Shaping a nanobody against the methyltransferase RsmD

A glutamate projects from a helix of RsmD, offering a negative charge beside a hydrophobic patch of phenylalanine, methionine and proline. This enzyme, the 16S rRNA (guanine(966)-N(2))-methyltransferase of Coriobacteriaceae, is the target for a 120-residue nanobody. Every structure here is predicted, and every effect on binding is computed from those structures rather than measured.

The target sequence: MRIIGGEWRGRKIEEPRGRDVTRPTTDRVREACASMVLSAFDFDLDEVRVLDAFGGSGALGIEMLSRGARSLTTFEIDRNAARLITKNIESLCRDRARWRVVTGDVLASASRGRVPGGPFDLVLLDPPYAFGAMPVDELLQNLAQQGLLAPGAYALFEHAAADAGAHPAGFVTVREKRYGITSVDLLRWVGDDDGEGDSAGTDADNNDAATFQEDAHE

The starting nanobody: DVQLVESGGGLVQAGGSLRLSCAASGFTYRIIREYWGRQAPGKGREWVSGITLDSDNTAYASSVKGRFTISRDNAKNTLYLQMNNLKPEDTALYYCARLEIENGLYLLYWGQGTQVTVSS

In silico complex, binder last:
């Protein structure tokens, strides 16, 4: 697998063996995720603190670093996969202040407020498809309850197109895109805006591909 | 593979209480977390509550916090949801779920659900 854009474009990273192969993330989907994120931050990630909650190979989190993200915290529960992610990032980024890899259960850590590197401006949610949306809703609500989301933070959730997306309290859906059997949802944290933007009426995404930002900038 | 079976649902008046049970049986890998979720007619699944195996970490959706209590009896391999001060909005099919892991692979198991109907 190769980094698609940014400082490390074309650099190779290793993939975990024996990962869920029923939903391989393609270069097209990773590029689409990066494009959505860049657009959401006005093409400047310099101040963006990223949580990659379900590390896998680390590819999507590394893509954010390559495109200029301030910092990356990656969680991976499997010790061997976490070691691989560390090896991948070390081969690319010598600035150890910009990244960390935590071997552990991100759900338990978030509920206890023990997720280092926050508050986060961006949360990446690319779990194996069997994981489903319910634990993702829990994670996002716990991050919010523990003060680990920056004002206006985004969450990017990759899931099976056949499955429902995530609808955590205090988030609004900004964009939904389908890429074959994969869907990518971009959610925005609005609970700290005193507006209580929990799921009421937000399923009617007024953004189209050309005007994604109109409703978010009222 | 683990099998999860919910029970304890039924019809109850608003303001009432129910206790749901989720009995687990069969082969178990390493348990990470257990959940209650619910699905109202015509809606997607909603996370309700989660708990760790040793019960040292619990979490609740904002819509149920203070009214619902998740707990676990490890000797009986059974998960519980105590639901108090029930509202018509709590009417749903309630599911338990269990997140396990083996060799880096997440395994999410679901029960078939038990119906809770809250009349006004």
């Amino acid at each position: 697998m190769r980094i698609i854009g940014g400082e490390w474009r074309g650099r190779k990273i290793e993939e975990p063996r024996g990962r869920d192969v029923t939903r391989p993330t393609t270069d097209r989907v990773r590029e689409a995720c990066a494009s959505m994120v860049l657009s959401a931050f006005d093409f400047d990630l310099d101040e963006v603190r990223v949580l990659d909650a379900f590390g896998g190979s680390g590819a999507l989190g590394i893509e954010m670093l390559s495109r200029g993200a301030r910092s990356l915290t990656t969680f991976e529960i499997d010790r061997n996969a976490a070691r691989l992610i560390t090896k991948n990032i070390e081969s690319l980024c010598r600035d150890r202040a910009r990244w960390r890899v935590v071997t552990g259960d991100v759900l338990a850590s978030a509920s206890r407020g023990r997720v280092p590197g926050g508050p986060f401006d961006l949360v990446l949610l690319d779990p194996p498809y069997a994981f489903g949306a319910m634990p993702v809703d829990e994670l996002l609500q716990n991050l919010a309850q523990q003060g680990l989301l920056a004002p206006g933070a985004y969450a990017l959730f990759e899931h099976a197109a056949a499955d429902a997306g995530a609808h955590p309290a205090g988030f609004v859906t900004v964009r939904e895109k389908r890429y074959g059997i994969t869907s990518v949802d971009l959610l925005r944290w609005v609970g700290d805006d005193d507006g209580e933007g929990d799921s009421a009426g937000t399923d009617a995404d007024n953004n189209d591909a050309a005007t994604f930002q109109e409703d978010a900038h009222e | 593979d683990v099998q999860l079976v919910e029970s304890g649902g039924g019809l109850v008046q608003a303001g009432g209480s129910l206790r749901l049970s989720c009995a687990a049986s069969g082969f178990t890998y390493r348990i990470i977390r257990e959940y209650w979720g619910r699905q109202a007619p015509g809606k997607g699944r909603e996370w309700v509550s989660g708990i760790t195996l040793d019960s040292d970490n619990t979490a609740y959706a904002s819509s149920v916090k203070g009214r619902f209590t998740i707990s676990r009896d490890n000797a009986k391999n059974t998960l519980y949801l105590q639901m108090n001060n029930l509202k018509p909005e709590d009417t749903a099919l309630y599911y338990c779920a269990r997140l396990e892991i083996e060799n880096g692979l997440y395994l999410l198991y679901w029960g078939q659900g038990t119906q809770v109907t809250v009349s006004s």

Numbering runs sequentially along each chain and follows no antibody scheme. At the start, binder R33 and Y35 in CDR1 meet the glutamate, target E138, alongside framework W47. CDR2 reaches target S111 and R112, while CDR3 covers target I77, P128 and F131. Each candidate is made from the running best, initially the starting design.

The first candidate is I32L+L53A+G104Y. Binder I32 rests on target I77, L53 has no lasting contact, and G104 grazes target R19. By the model, binding is about as likely as before, and the changes are not kept. L32 still meets I77, and Y104 reaches target P16, G18, D78 and A81 in a shifted pose. Added contact need not bring a net gain.

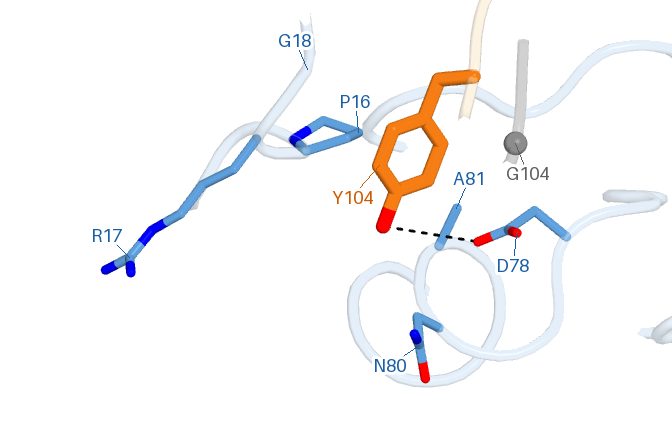
G104Y near target P16, G18, D78 and A81, with the old side chain gray, the new one orange and target residues blue. Throughout, dashed lines are the polar contacts of just the one model drawn; a bond that most other predictions lack is treated as absent in the text.

In R33D+S55G+N57D, binder R33 starts against target L107 and salt-bridged to E138, S55 has no steady partner, and N57 hydrogen-bonds to target S111. The set is computed to be strongly unfavorable. No reliable pose emerges, but an aspartate facing E138 would plausibly turn attraction into repulsion.

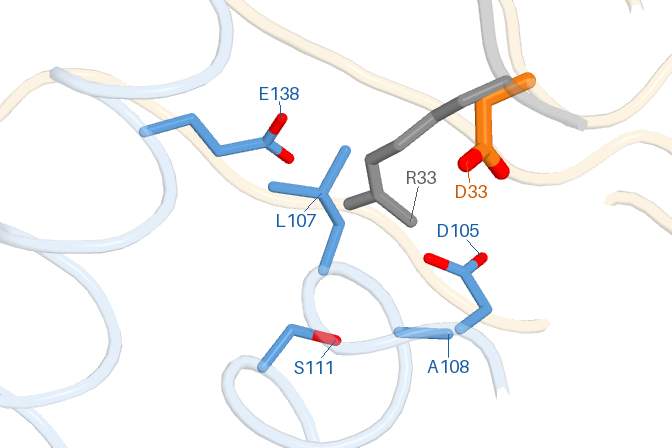
R33D laid onto the earlier pose, near target D105, L107 and E138.

R33K+Y35L+D56L alters the same arginine, the tyrosine that lies on target M134 and P135 and hydrogen-bonds to E138, and the aspartate paired with target R112. This candidate is less likely to bind, by the model, and its placement is uncertain. Lysine keeps the positive charge, but the leucines cannot supply the old polar bonds, which may account for the loss.

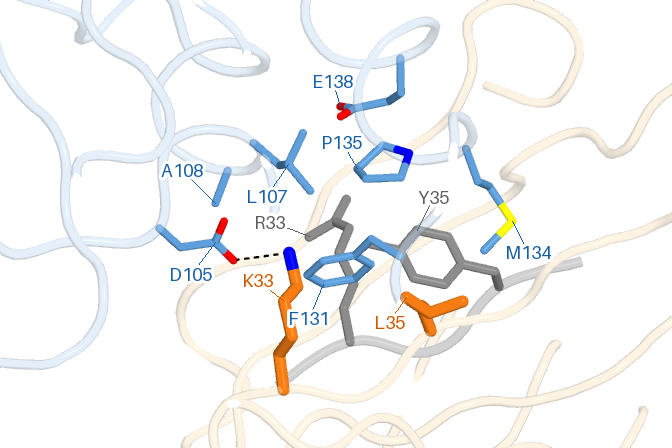
R33K+Y35L beside target L107, M134, P135 and E138.

Next comes D56F+N103D+Y106F. Binder D56 pairs with target R112, N103 has no regular contact, and Y106 covers target I77, P128 and F131. The computed effect is unfavorable, with no dependable pose. Losing the salt bridge or the tyrosine hydroxyl could matter, but the effects cannot be separated.

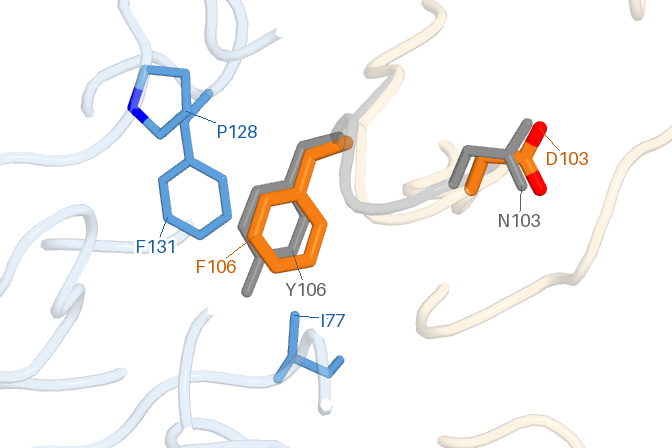
Y106F+N103D laid onto the earlier pose, with target I77, P128 and F131.

N57D+I101L+L108F replaces the hydrogen-bond partner of target S111, an isoleucine against target I77, and a leucine that skims target A130, F131 and G132. By the model, this candidate is far more likely to bind, and it becomes the running best. D57 keeps the S111 bond, contacts target A108 and adds a salt bridge to R112. L101 stays on I77, and F108 covers target F131 and P135, although binder W110 leaves target M134. Both charge pairing and fuller hydrophobic contact may contribute.

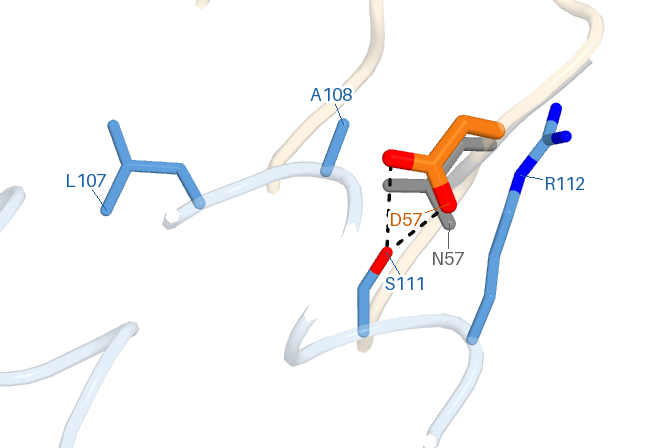
N57D among target L107, A108, S111 and R112.

R33Y+D56G+D57N changes the arginine paired with target E138 and both aspartates paired with target R112. The outcome is computed to be highly unfavorable. The complex has no trustworthy pose, probably because charge pairing is removed at both places at once.

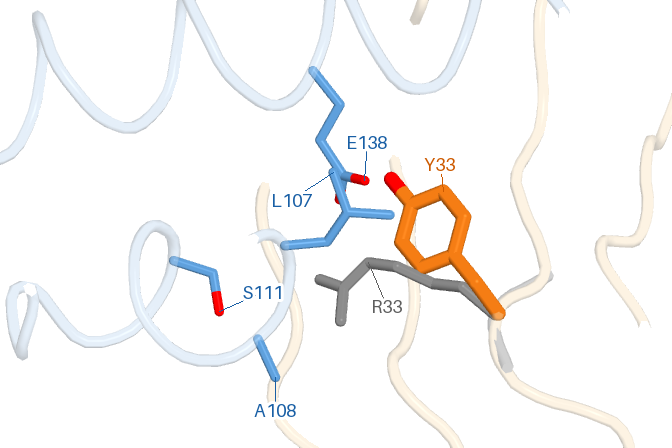
R33Y laid onto the earlier pose, near target L107, S111 and E138.

In D57I+L105R+F108H, the outgoing aspartate bonds to target S111 and R112, the leucine brushes target D20, and the phenylalanine lies on target F131 and P135. Binding becomes much less likely, by the model. I57 keeps contact but loses the polar bonds, and R105 sits near the like charge of target R19. H108 hydrogen-bonds to the backbone of target A130 and F131, which apparently cannot offset the costs.

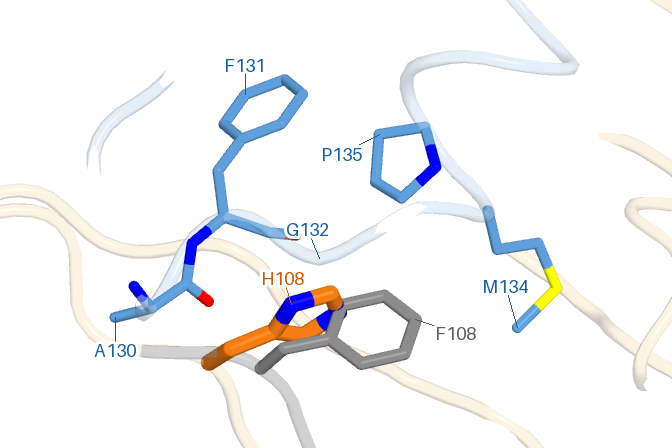
F108H beside target A130, F131 and P135.

N103G+G104Y+F108L lies wholly in CDR3, where N103 has no steady partner, G104 grazes target R19, and F108 covers target F131 and P135. The combination is computed to be favorable and is carried forward. Y104 now leans on R19, while the restored L108 keeps the hydrophobic contacts and forms a backbone hydrogen bond with target A130. Binder L99 gains target P135 and W110 regains M134, though contacts with target L107 and I77 lapse. The loop may simply seat better as a whole.

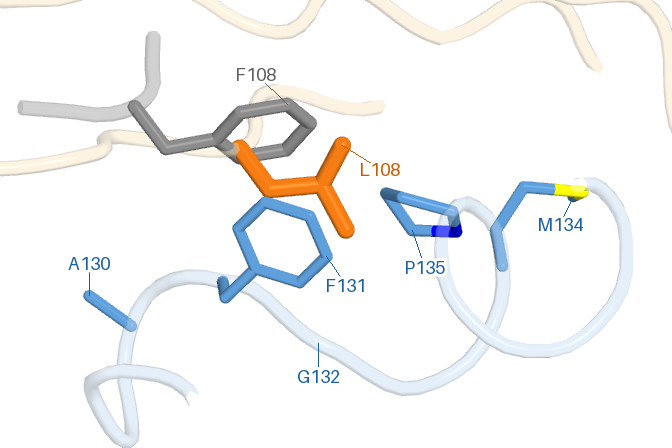
F108L with target A130, F131, M134 and P135.

The next candidate is I32Y+L99V+Y106I. Binder I32 lightly meets target D105 and L107, L99 rests on target F131 and P135, and Y106 spans target I77, P128 and F131. It is far less likely to bind, by the model. Y32 gains a hydrogen bond to D105, but the pose shifts, V99 loses P135 and I106 loses I77. The smaller, beta-branched side chains may fill this surface poorly.

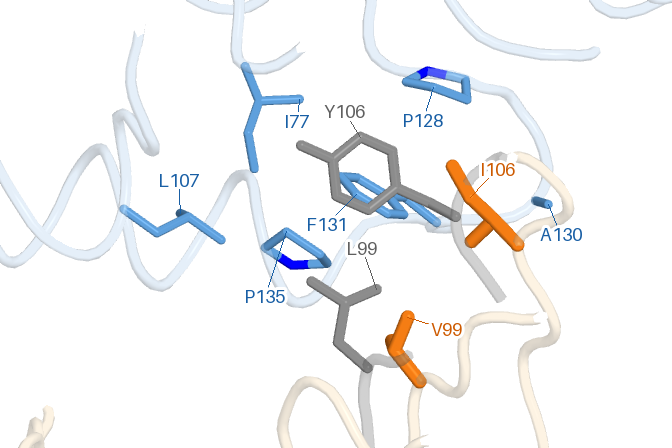
Y106I+L99V against target I77, P128, F131 and P135.

R30W+Y35H+L99G takes an arginine without lasting contacts, the tyrosine bonded to target E138, and the leucine on target F131 and P135. These changes are computed to be very unfavorable, and the pose is unresolved. Glycine leaves no side chain for the hydrophobic patch, and histidine probably covers less of it than tyrosine.

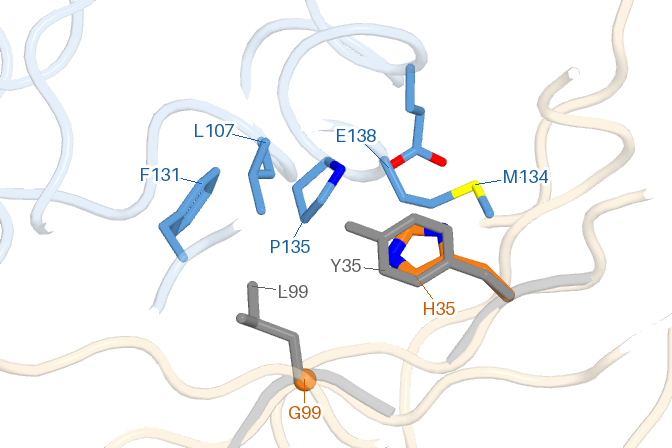
Y35H+L99G laid onto the earlier pose, near target F131, P135 and E138.

In R33E+Y104D+Y106W, the original residues meet target E138, target R19, and the target surface of I77, P128 and F131, respectively. The model makes binding much less likely and gives no reliable placement. As with the earlier aspartate, an acid at binder position 33 may repel E138, though both tyrosines change too.

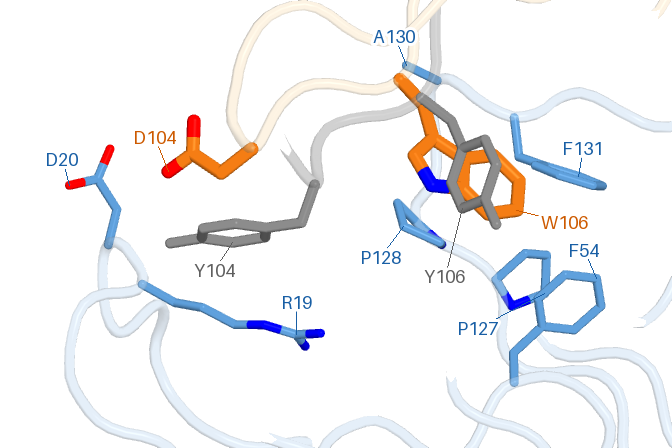
Y106W+Y104D laid onto the earlier pose, with target R19, P128 and F131.

I32L+D57L+A59N involves an isoleucine with slight contact to target D105 and L107, the aspartate bonded to target S111 and R112, and an alanine just reaching target E138 and N142. This candidate is more likely to bind, by the model, and becomes the running best. L32 stays peripheral, L57 lies against S111 and R112, and N59 hydrogen-bonds to S111 while touching N142. The asparagine may take over the polar role of position 57, a support the earlier I57 lacked.

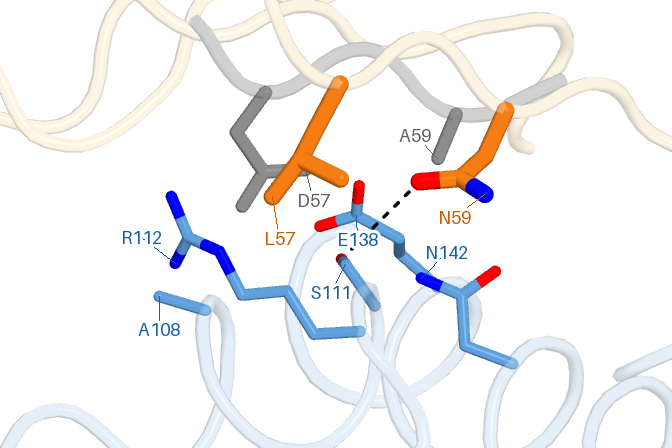
D57L+A59N beside target S111, R112 and N142.

D56W+L57E+Y106W replaces the remaining salt-bridge partner of target R112, the leucine on target S111 and R112, and the tyrosine over target I77, P128 and F131. The result is computed to be unfavorable. W106 keeps the same neighbors and E57 bonds to S111 and R112, but W56 finds no steady partner and binder N59 loses its S111 bond. Positions 57 and 59 may compete for that serine.

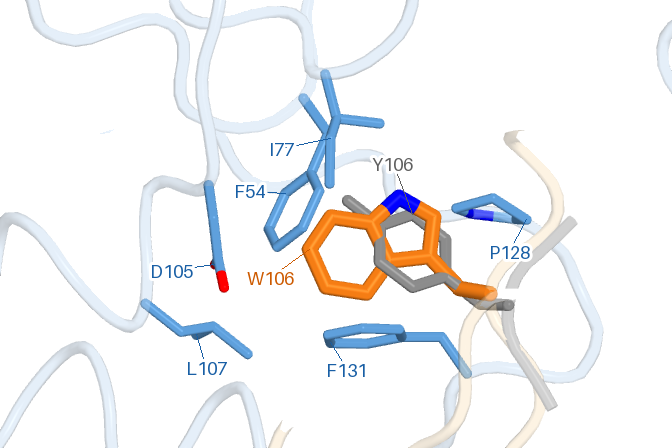
Y106W among target I77, P128 and F131.

With Y35N+D56Y+L57W, the residues replaced are the tyrosine on target M134, P135 and E138 and both CDR2 neighbors of target R112. By the model, binding is far less likely, and no pose is convincing. Asparagine probably lacks the reach of tyrosine, while two large rings may crowd CDR2.

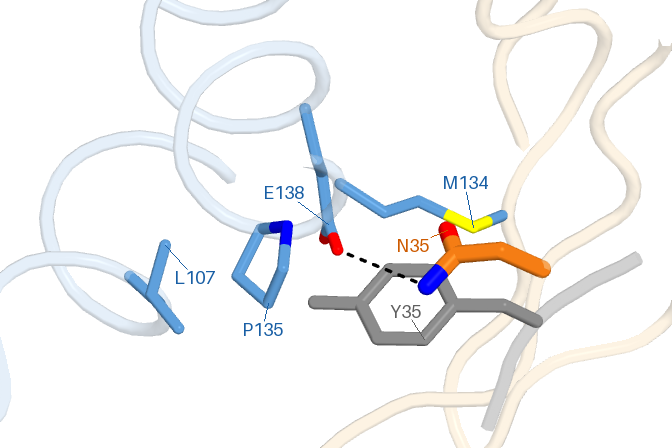
Y35N near target M134, P135 and E138.

In G50N+N59T+Y106M, binder G50 begins at the edge of target E138, N59 bonds to target S111, and Y106 covers target I77, P128 and F131. The computed effect is strongly unfavorable. N50 hydrogen-bonds to E138 and T59 to target N142, but T59 gives up S111 and M106 gives up P128. Those losses may outweigh the new bonds, even with an added salt bridge from binder R33 to target D105.

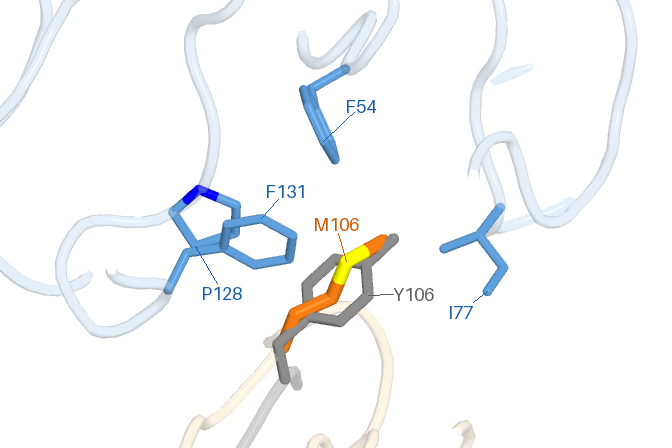
Y106M with target I77, P128 and F131.

T52S+E102F+L107E changes three binder residues that have no lasting target contact. The set is computed to be favorable and is kept. S52 and F102 remain free of steady contacts, and E107 only grazes target A130. Elsewhere, binder L108 gains contact with target F131 and a backbone bond to A130, while W47 leaves target D137 and D56 loses its salt bridge. The new side chains' contacts do not explain the gain, which may come through loop shape.

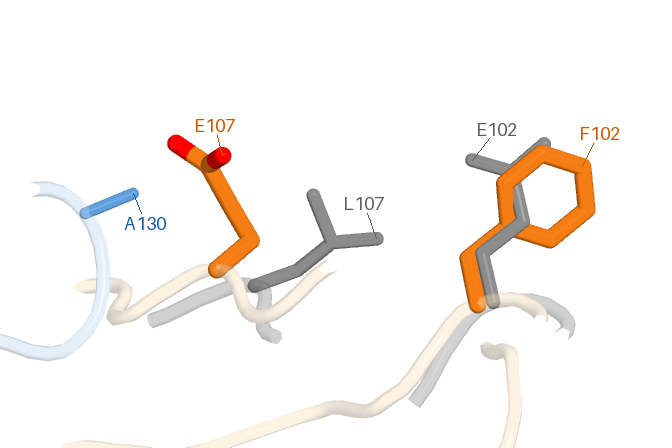
Binder changes L107E+E102F, with target A130.

Y35H+L99M+L105Y alters the tyrosine on target M134, P135 and E138, the leucine on target F131 and P135, and a leucine with no regular partner. This candidate is much less likely to bind, by the model. H35 still bonds to E138 and Y105 skims target D20, but neither H35 nor M99 holds P135. The pose shifts and binder L108 loses its backbone bond, suggesting that the E138 hydrogen bond is insufficient without the surrounding packing.

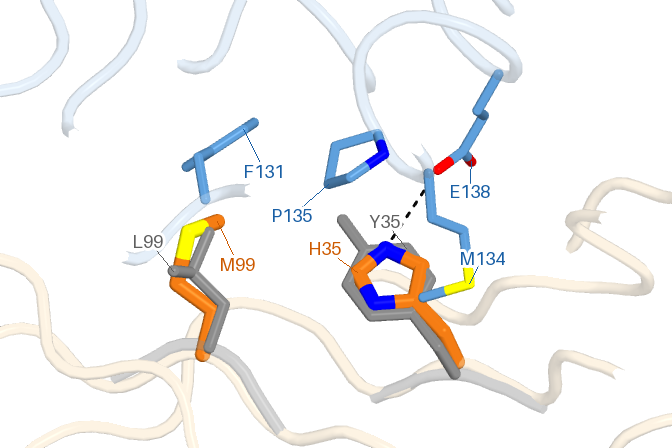
Y35H+L99M near target F131, M134, P135 and E138, with the old binder laid onto the new pose.

The best design overall is therefore the one formed by T52S+E102F+L107E. Relative to the start it carries I32L+T52S+N57L+A59N+I101L+E102F+N103G+G104Y+L107E. Its interface is confidently predicted, and by the model it is far more likely to bind.

Its sequence: DVQLVESGGGLVQAGGSLRLSCAASGFTYRILREYWGRQAPGKGREWVSGISLDSDLTNYASSVKGRFTISRDNAKNTLYLQMNNLKPEDTALYYCARLELFGYLYELYWGQGTQVTVSS

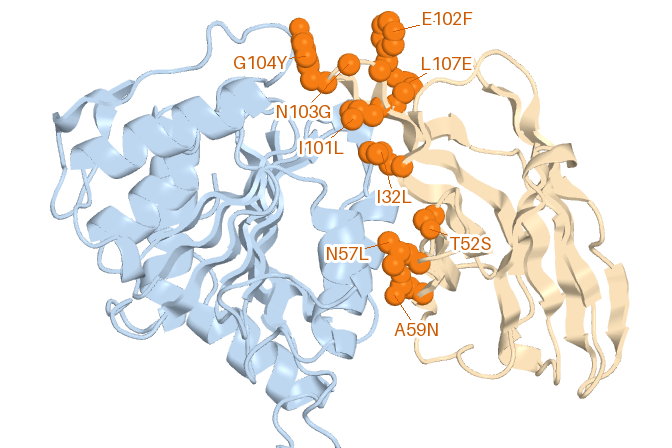
The final complex, with the target pale blue, the binder pale orange and side chains that differ from the start as orange spheres.

Because changes always come in groups, preferences at single positions remain inferences. The predictions favor binder R33 and Y35 around target E138, with framework W47 and W110 on target M134. They favor leucines at binder positions 99 and 108 over target F131 and P135, tyrosine at 106 against target P128 and F131, and aliphatic side chains at 32 and 101 near target I77. Facing target S111 and R112, they favor aspartate at binder position 57 or, in the best design, leucine there with a hydrogen-bonding asparagine at 59. They weigh against an acid at binder position 33, smaller side chains at 35, 99 or 106, bulky rings at 56, and a positive charge beside target R19.